# Side-chain swaps in a nanobody against an LpdD-like protein

An arginine projects from a helix of the target, the LpdD-like chaperone-like domain-containing protein from Dehalobacter. In the starting design, a nanobody met this residue in two ways, pairing a glutamate with its charge and laying a phenylalanine against it.

Target sequence: MNIDIGQDKLALSYDISIIGHDIVIIVTGGKQHIGSIAVGNCGTVTQYTVEGHRDDALAEPLAQEVSKLFNCICLVSAGFHQDNLAKEEIEIVLQNHRQGIRKVVAYLKENYAKRTDSKTN

Starting nanobody: QVQLVESGGGMVQPGGSLRLSCAASGFTFDDYSMHWVRRAPGKGPEWVSTILPGSGWPYYADSVKGRFTISRDNAKNTLYLQMNSLKPEDTALYYCAKENFDEDSDEPSMDYWGQGTQVTVSS

Backbone model:
Amino acid sequence: MNIDIGQDKLALSYDISIIGHDIVIIVTGGKQHIGSIAVGNCGTVTQYTVEGHRDDALAEPLAQEVSKLFNCICLVSAGFHQDNLAKEEIEIVLQNHRQGIRKVVAYLKENYAKRTDSKTN
Amino acid sequence: QVQLVESGGGMVQPGGSLRLSCAASGFTFDDYSMHWVRRAPGKGPEWVSTILPGSGWPYYADSVKGRFTISRDNAKNTLYLQMNSLKPEDTALYYCAKENFDEDSDEPSMDYWGQGTQVTVSS
């Protein structure tokens, strides 16, 4: 499932996969790369950020929120890069990410139970 | 029915501190993002802060970063705003709000808020 937030060079894309009871999310924007990885486990988060990147502001909150709400493992890979962003533009990207978290959670609230319910019904 | 009751406002001098509380009832508090919004005299509503329901991850407007701290106690259905280093520009009526989600909107939808609590920062 893919969710897009924002426009042009400030846009973020969320690719969501449900794997059994667990969730993988890939967040990208601008030049695609891996800047940070976070693993949430029922709200406990472990993260790795590539030196010199600030993509932990994208990966960690999303991994923590999803893993806590759905009582699961949530792997997030985040990479946003855009040359020559003004400070105001960086703040727009972060605002877009907050909205992206909401949309990801809303999607999972509608679809996670259906996806994981196949076992005992 | 949803009820939100803000408290903890008052008059303080610049540089002072206040802690606001919001008692929530009539919904499953743990399931929703919660917000603080303020309305200064002669101005429209200004978003101040948001806190996520699961993790408690906080977000702040630039004007309050480093001075305000949002928190929640899901066991007590209570939202808090700790306000430090208060400035005259922080004078406003402060509301807590329950987030409703509109999948088609890029902005938070906040359909329920209380009567607010007044914060006045003056010499």

All structures and binding changes described here were predicted by computation, and none was observed in an experiment. Residues are numbered sequentially along each chain, without an antibody numbering scheme.

The arginine was target R102, approached by the binder's CDR3 loop, while CDR2 lay along the target helix bearing E60, P61, Q64 and E65. At each step, a script made one swap in the parent, the best design up to that point.

## Step 1: P53S

Binder P53, in CDR2, only grazed target E65 and L69 before it was changed to serine. Versus the parent, the variant was predicted to be the weaker binder. It could not be placed reliably on the target, but proline restricts the backbone and may have held the loop in shape.

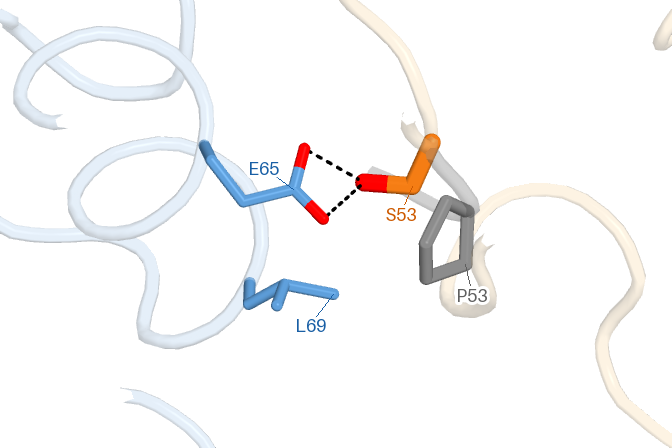
P53S is shown with the old side chain in gray, the new one in orange, and target E65 and L69 in blue. In every panel, a dashed line is a polar contact in that particular model; the discussion ignores those that don't recur across predictions.

## Step 2: Y59Q

Glutamine replaced Y59, a CDR2 residue resting on target R98. The prediction flagged a possible loss of affinity, and no dependable pose emerged. An aromatic ring offers arginine a broad, flat surface, which glutamine probably could not match.

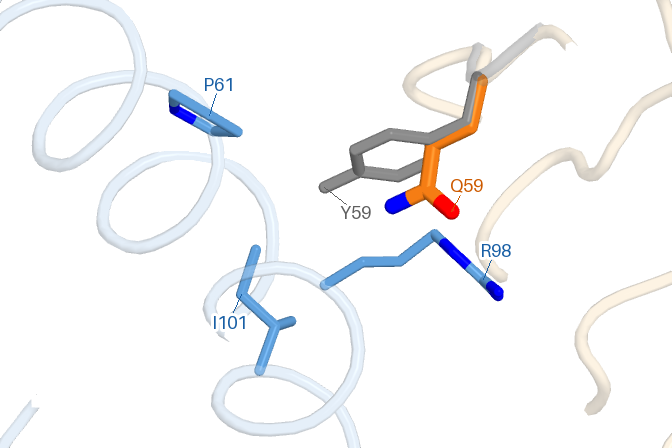
Y59Q is overlaid on the parent's pose beside target P61, R98 and I101.

## Step 3: S105F

In CDR3, S105 lightly touched target K103 and was swapped for phenylalanine. S105F was expected to weaken binding. The new contacts were uncertain, though a bulky ring may have been hard to accommodate in place of a small polar group.

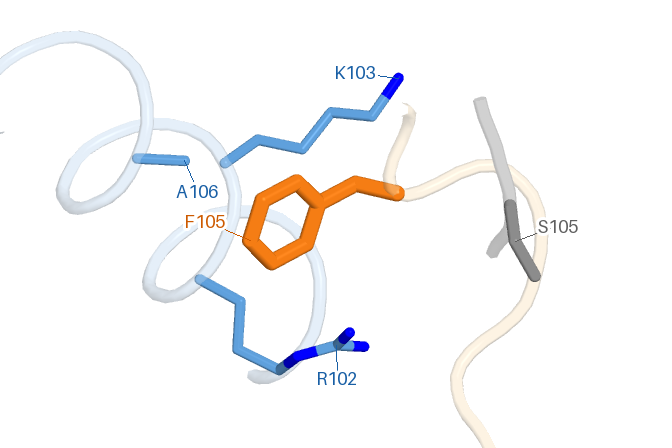
S105F is shown near target R102, K103 and A106.

## Step 4: W57M

Methionine took the place of W57, which lay in CDR2 against target E60 and P61. The variant was predicted to bind more weakly than the parent, and its position was left in doubt. Tryptophan stacks well on proline, and a thin, flexible chain likely covered that patch less well.

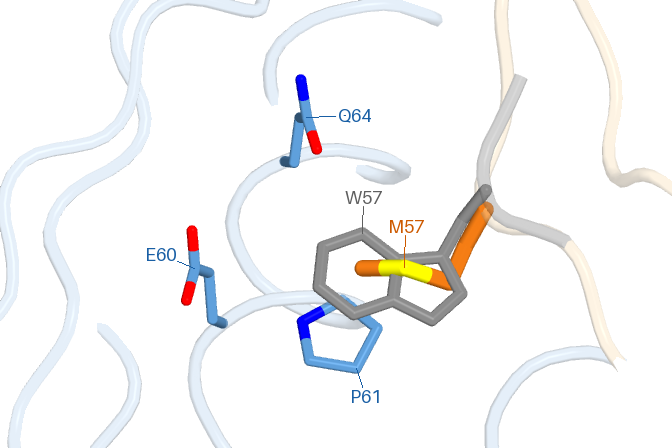
W57M is overlaid on the parent's pose with target E60, P61 and Q64.

## Step 5: F101R

Binder F101, nestled against target R102, K103 and A106, became arginine. This CDR3 swap was flagged for a possible drop in computed affinity. No trustworthy pose was found, but a positive charge beside two basic target residues would plausibly be repelled. The starting design remained the parent.

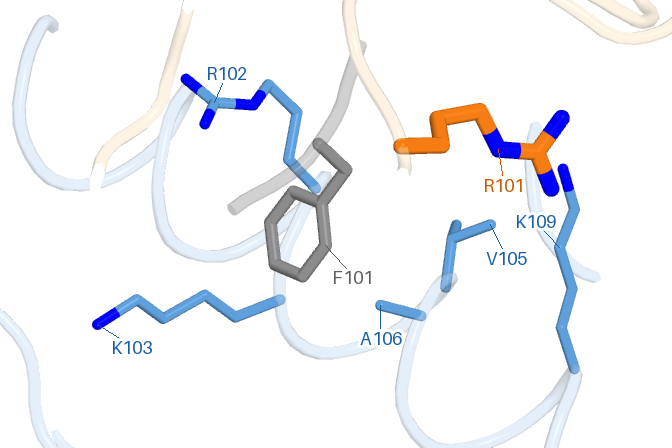
F101R is overlaid on the parent's pose among target R102, K103, A106 and K109.

## Step 6: G54A

Alanine replaced G54 of CDR2, whose backbone formed a hydrogen bond to target E65. G54A was expected to improve binding greatly. A54 kept that bond and added packing against target K68 and L69, while binder S55 settled against E65. The methyl group probably filled a small gap beside the leucine and the lysine's hydrocarbon stem, and it may also have stiffened the loop. This variant became the parent.

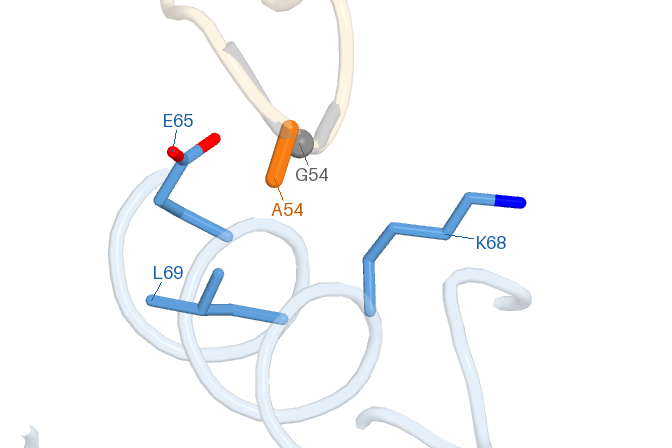
G54A is shown with target E65, K68 and L69.

## Step 7: P53H

In the new parent, binder P53 rested against target E65, and it was changed to histidine. The variant was predicted to be much the weaker binder, with no reliable placement. Both a small and a large replacement had now fared poorly, suggesting that proline's particular shape mattered.

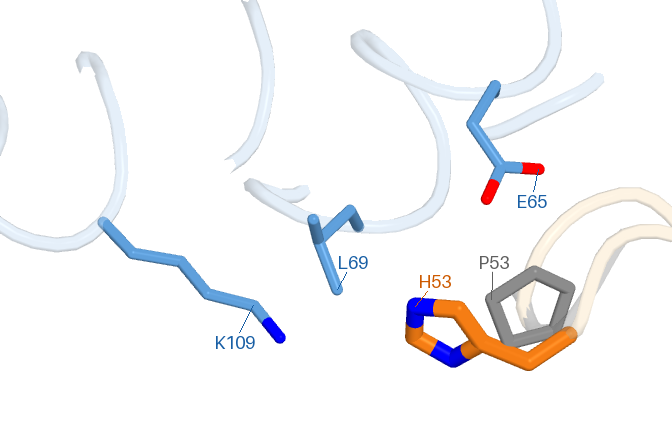
P53H is shown near target E65, L69 and K109.

## Step 8: W57L

Binder W57, still covering target E60 and P61, was swapped for leucine. The prediction flagged a large possible loss of affinity and left the pose unresolved. Leucine and methionine are both hydrophobic, so that property alone was apparently no substitute for a wide, flat ring.

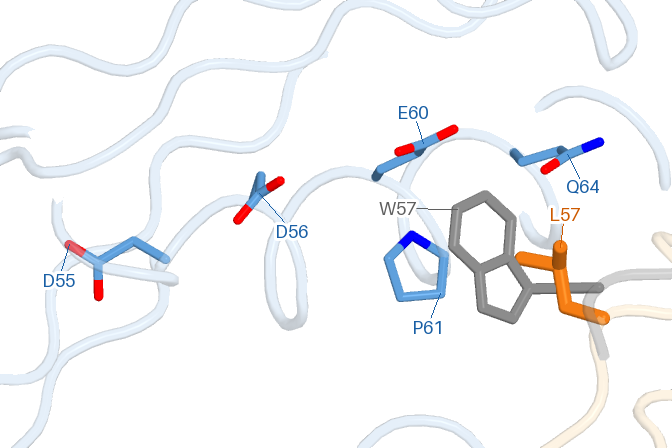
W57L is shown near target E60, P61 and Q64.

## Step 9: S55K

Lysine replaced S55 of CDR2, which touched target Q64 and E65 and hydrogen-bonded to E65 through both backbone and side chain. S55K was expected to weaken binding sharply. Its contacts could not be established. Although lysine complements glutamate in charge, its long chain probably could not reproduce serine's close-range hydrogen bond.

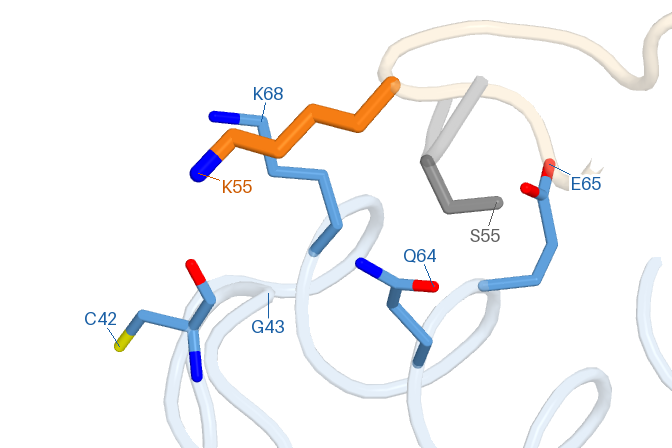
S55K is overlaid on the parent's pose beside target Q64, E65 and K68.

## Step 10: E99W

Binder E99, in CDR3, lay against target R102 and formed a salt bridge with it. With tryptophan there, the variant was predicted to bind far more weakly than the parent. No convincing complex emerged. The swap removed the arginine's charge partner and likely crowded it as well.

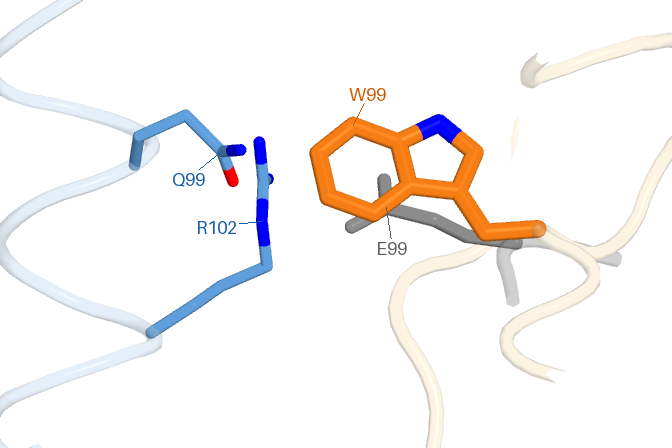
E99W is overlaid on the parent's pose with target Q99 and R102.

## Step 11: Y59R

Arginine was substituted for binder Y59, the ring lying on target R98. The swap was flagged for a steep fall in predicted affinity, and the pose was uncertain. As with glutamine, losing the ring was a likely cause, perhaps compounded here by repulsion between the arginines.

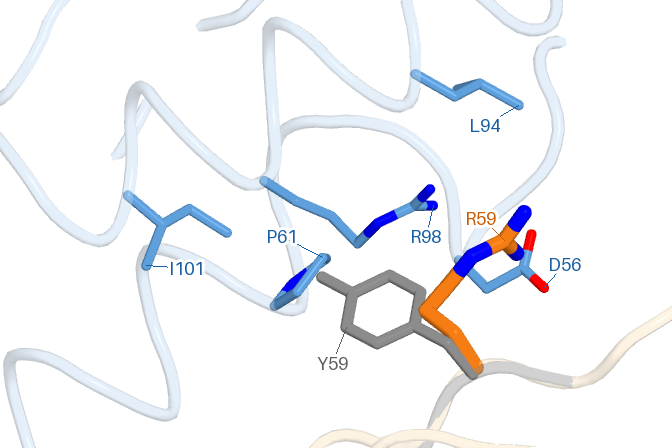
Y59R is overlaid on the parent's pose near target P61, L94, R98 and I101.

## Step 12: S55H

Binder S55, tucked against target Q64 and hydrogen-bonded to E65, became histidine. S55H was expected to weaken binding greatly, and it gave no dependable pose. Histidine, like lysine, can donate a hydrogen bond, so the position seemed to require a small donor. The parent still carried G54A alone.

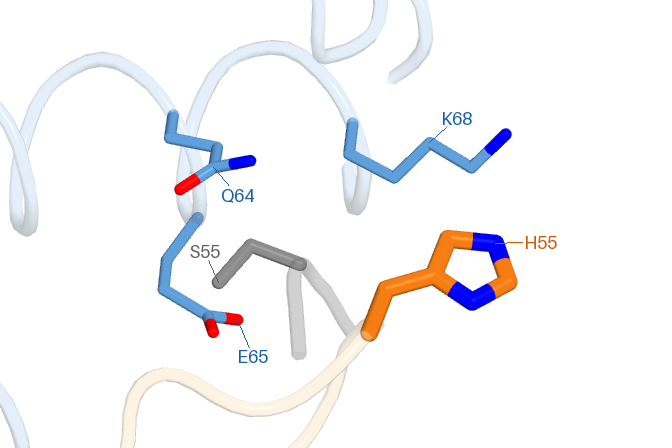
S55H is shown with target Q64, E65 and K68.

## Step 13: S109G

Glycine replaced S109, a CDR3 residue with no lasting contact with the target. Versus the parent, the variant was predicted to be the stronger binder. G109 also made no persistent contact, but binder D31 gained a backbone hydrogen bond to target R102, and binder L52 and W57 reached target I101 and Q64, respectively. Contacts at the swapped position did not explain the gain, though glycine's freedom may have let the loops settle differently. S109G was carried forward with G54A.

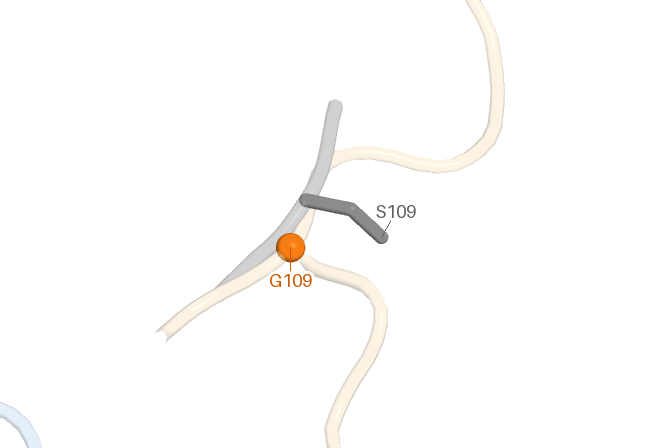
S109G is shown with no target residue near enough to draw.

## Step 14: L52K

In CDR2, L52 leaned on target E65 and I101 and was changed to lysine. The prediction flagged a large possible loss of affinity. The variant could not be positioned with confidence, but burying a charge beside isoleucine probably cost more than any attraction to E65 repaid.

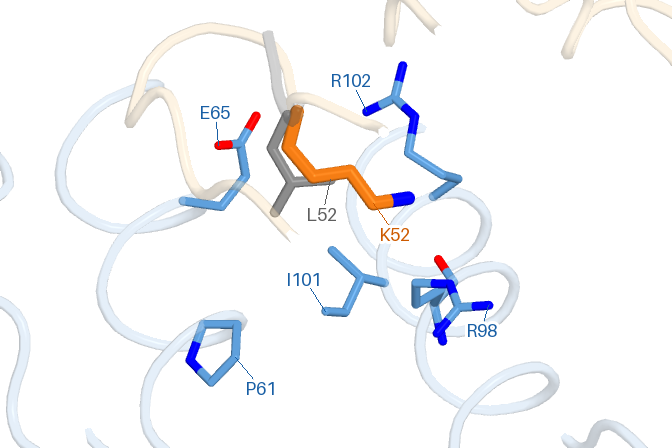
L52K is overlaid on the parent's pose among target E65, R98, I101 and R102.

## Step 15: P108I

Isoleucine replaced P108 of CDR3, which only brushed target Q99. P108I was expected to improve binding. I108 packed against target R98 and Q99, and its branched side chain probably reached hydrocarbon portions of those residues that the compact proline could not. The swap joined G54A and S109G in the parent.

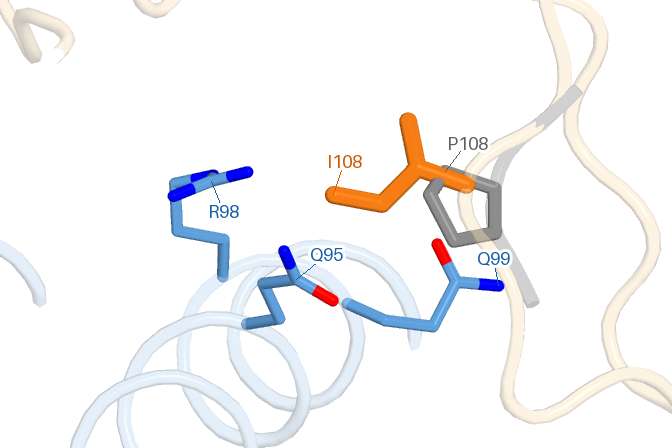
P108I is shown with target Q95, R98 and Q99.

## Step 16: E99D

Binder E99, the salt-bridge partner of target R102, was shortened to aspartate. The variant was predicted to be a far weaker binder than the parent.

D99 kept both the bridge and the packing, and binder N100 and D106 gained backbone hydrogen bonds to target R102 and Q99, respectively. However, R102 lost its hydrogen bonds with binder D31 and S33 and its packing with binder P53. Reaching the shorter acid may have drawn the arginine away from its other partners.

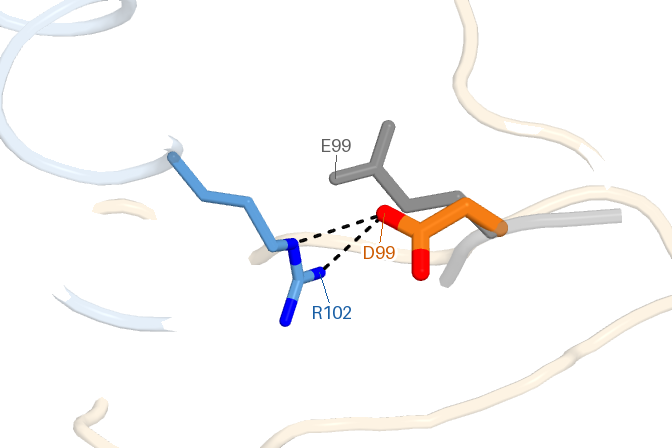
E99D is shown with target R102.

## Step 17: S105N

Binder S105, whose backbone now hydrogen-bonded to target Q99 and K103, became asparagine. The swap was flagged for a large drop in computed affinity. N105 merely skimmed Q99, and the losses spread along the loop: binder F101 left target Q99, binder E103 lost its backbone bond to target K103, and binder D106 left target I5. The larger side chain probably displaced this stretch of CDR3.

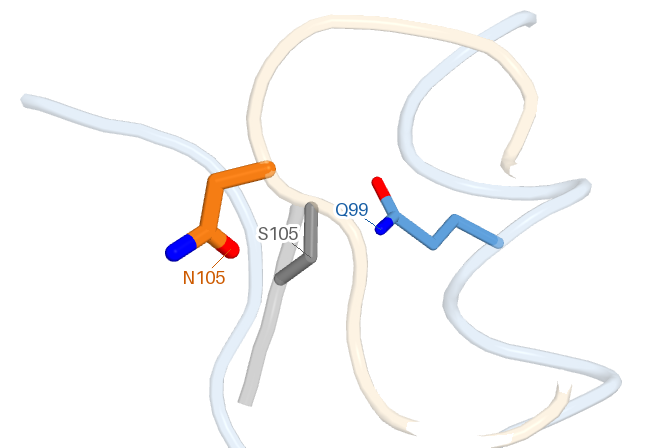
S105N is shown with target Q99.

## Step 18: S105Q

Glutamine replaced the same binder serine, with its backbone bonds to target Q99 and K103. S105Q was expected to weaken binding greatly. Q105 made only glancing contact with K103, and binder D106 lost its hydrogen bond to the backbone of target G6. Together with phenylalanine and asparagine, this suggested that the loop fitted best with a small residue here.

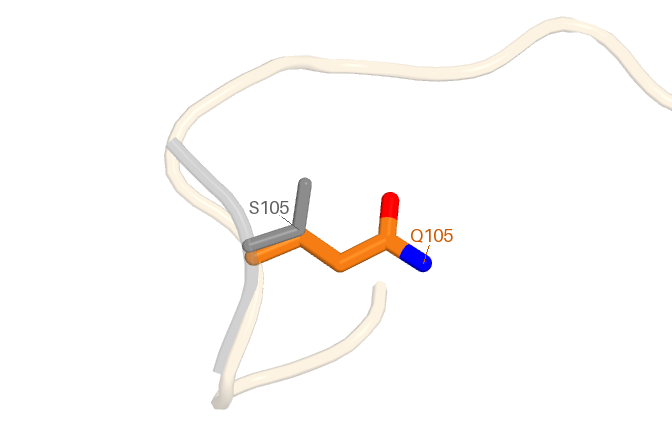
S105Q is shown with no target residue within drawing range.

## The design with G54A, P108I and S109G

The best design overall carried these three swaps. It had a confidently modelled interface and was predicted to bind far better than the start.

Final nanobody: QVQLVESGGGMVQPGGSLRLSCAASGFTFDDYSMHWVRRAPGKGPEWVSTILPASGWPYYADSVKGRFTISRDNAKNTLYLQMNSLKPEDTALYYCAKENFDEDSDEIGMDYWGQGTQVTVSS

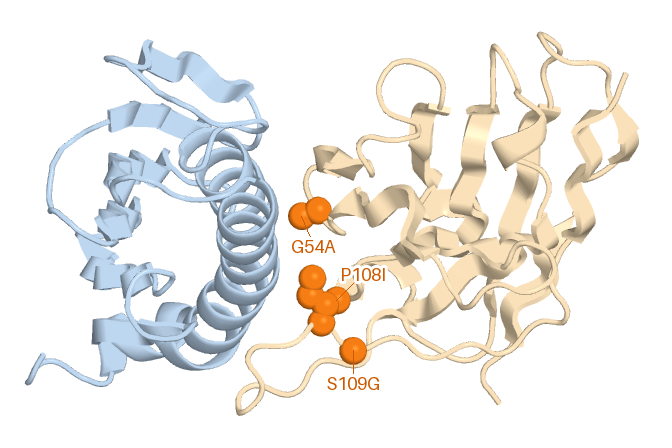
The whole final complex is shown with the target in pale blue, the binder in pale orange, and the side chains changed by G54A, P108I and S109G as orange spheres.

## What this target wants from a binder

Along the target helix from E60 to L69, the predictions favored a closely fitted CDR2. That meant a hydrophobic leucine at binder position 52, proline at 53, alanine at 54 to meet target K68 and L69, and a small hydroxyl at 55 for target E65. Aromatic rings were preferred at binder 57, over target E60 and P61, and at 59, against target R98.

Around target R102, they favored a full-length glutamate at binder position 99 and an uncharged ring at 101, with binder D31 and S33 supplying hydrogen bonds. The rest of CDR3 did best with a small serine at 105, isoleucine at 108 against target R98 and Q99, and glycine at 109.

The predictions argued against giving up the aromatic rings or the proline at binder position 53, enlarging the serines at 55 and 105, and placing positive charge at 52, 55, 59 or 101. They also disfavored shortening the acid at 99, where keeping the salt bridge seemed insufficient unless the arginine kept its other partners too.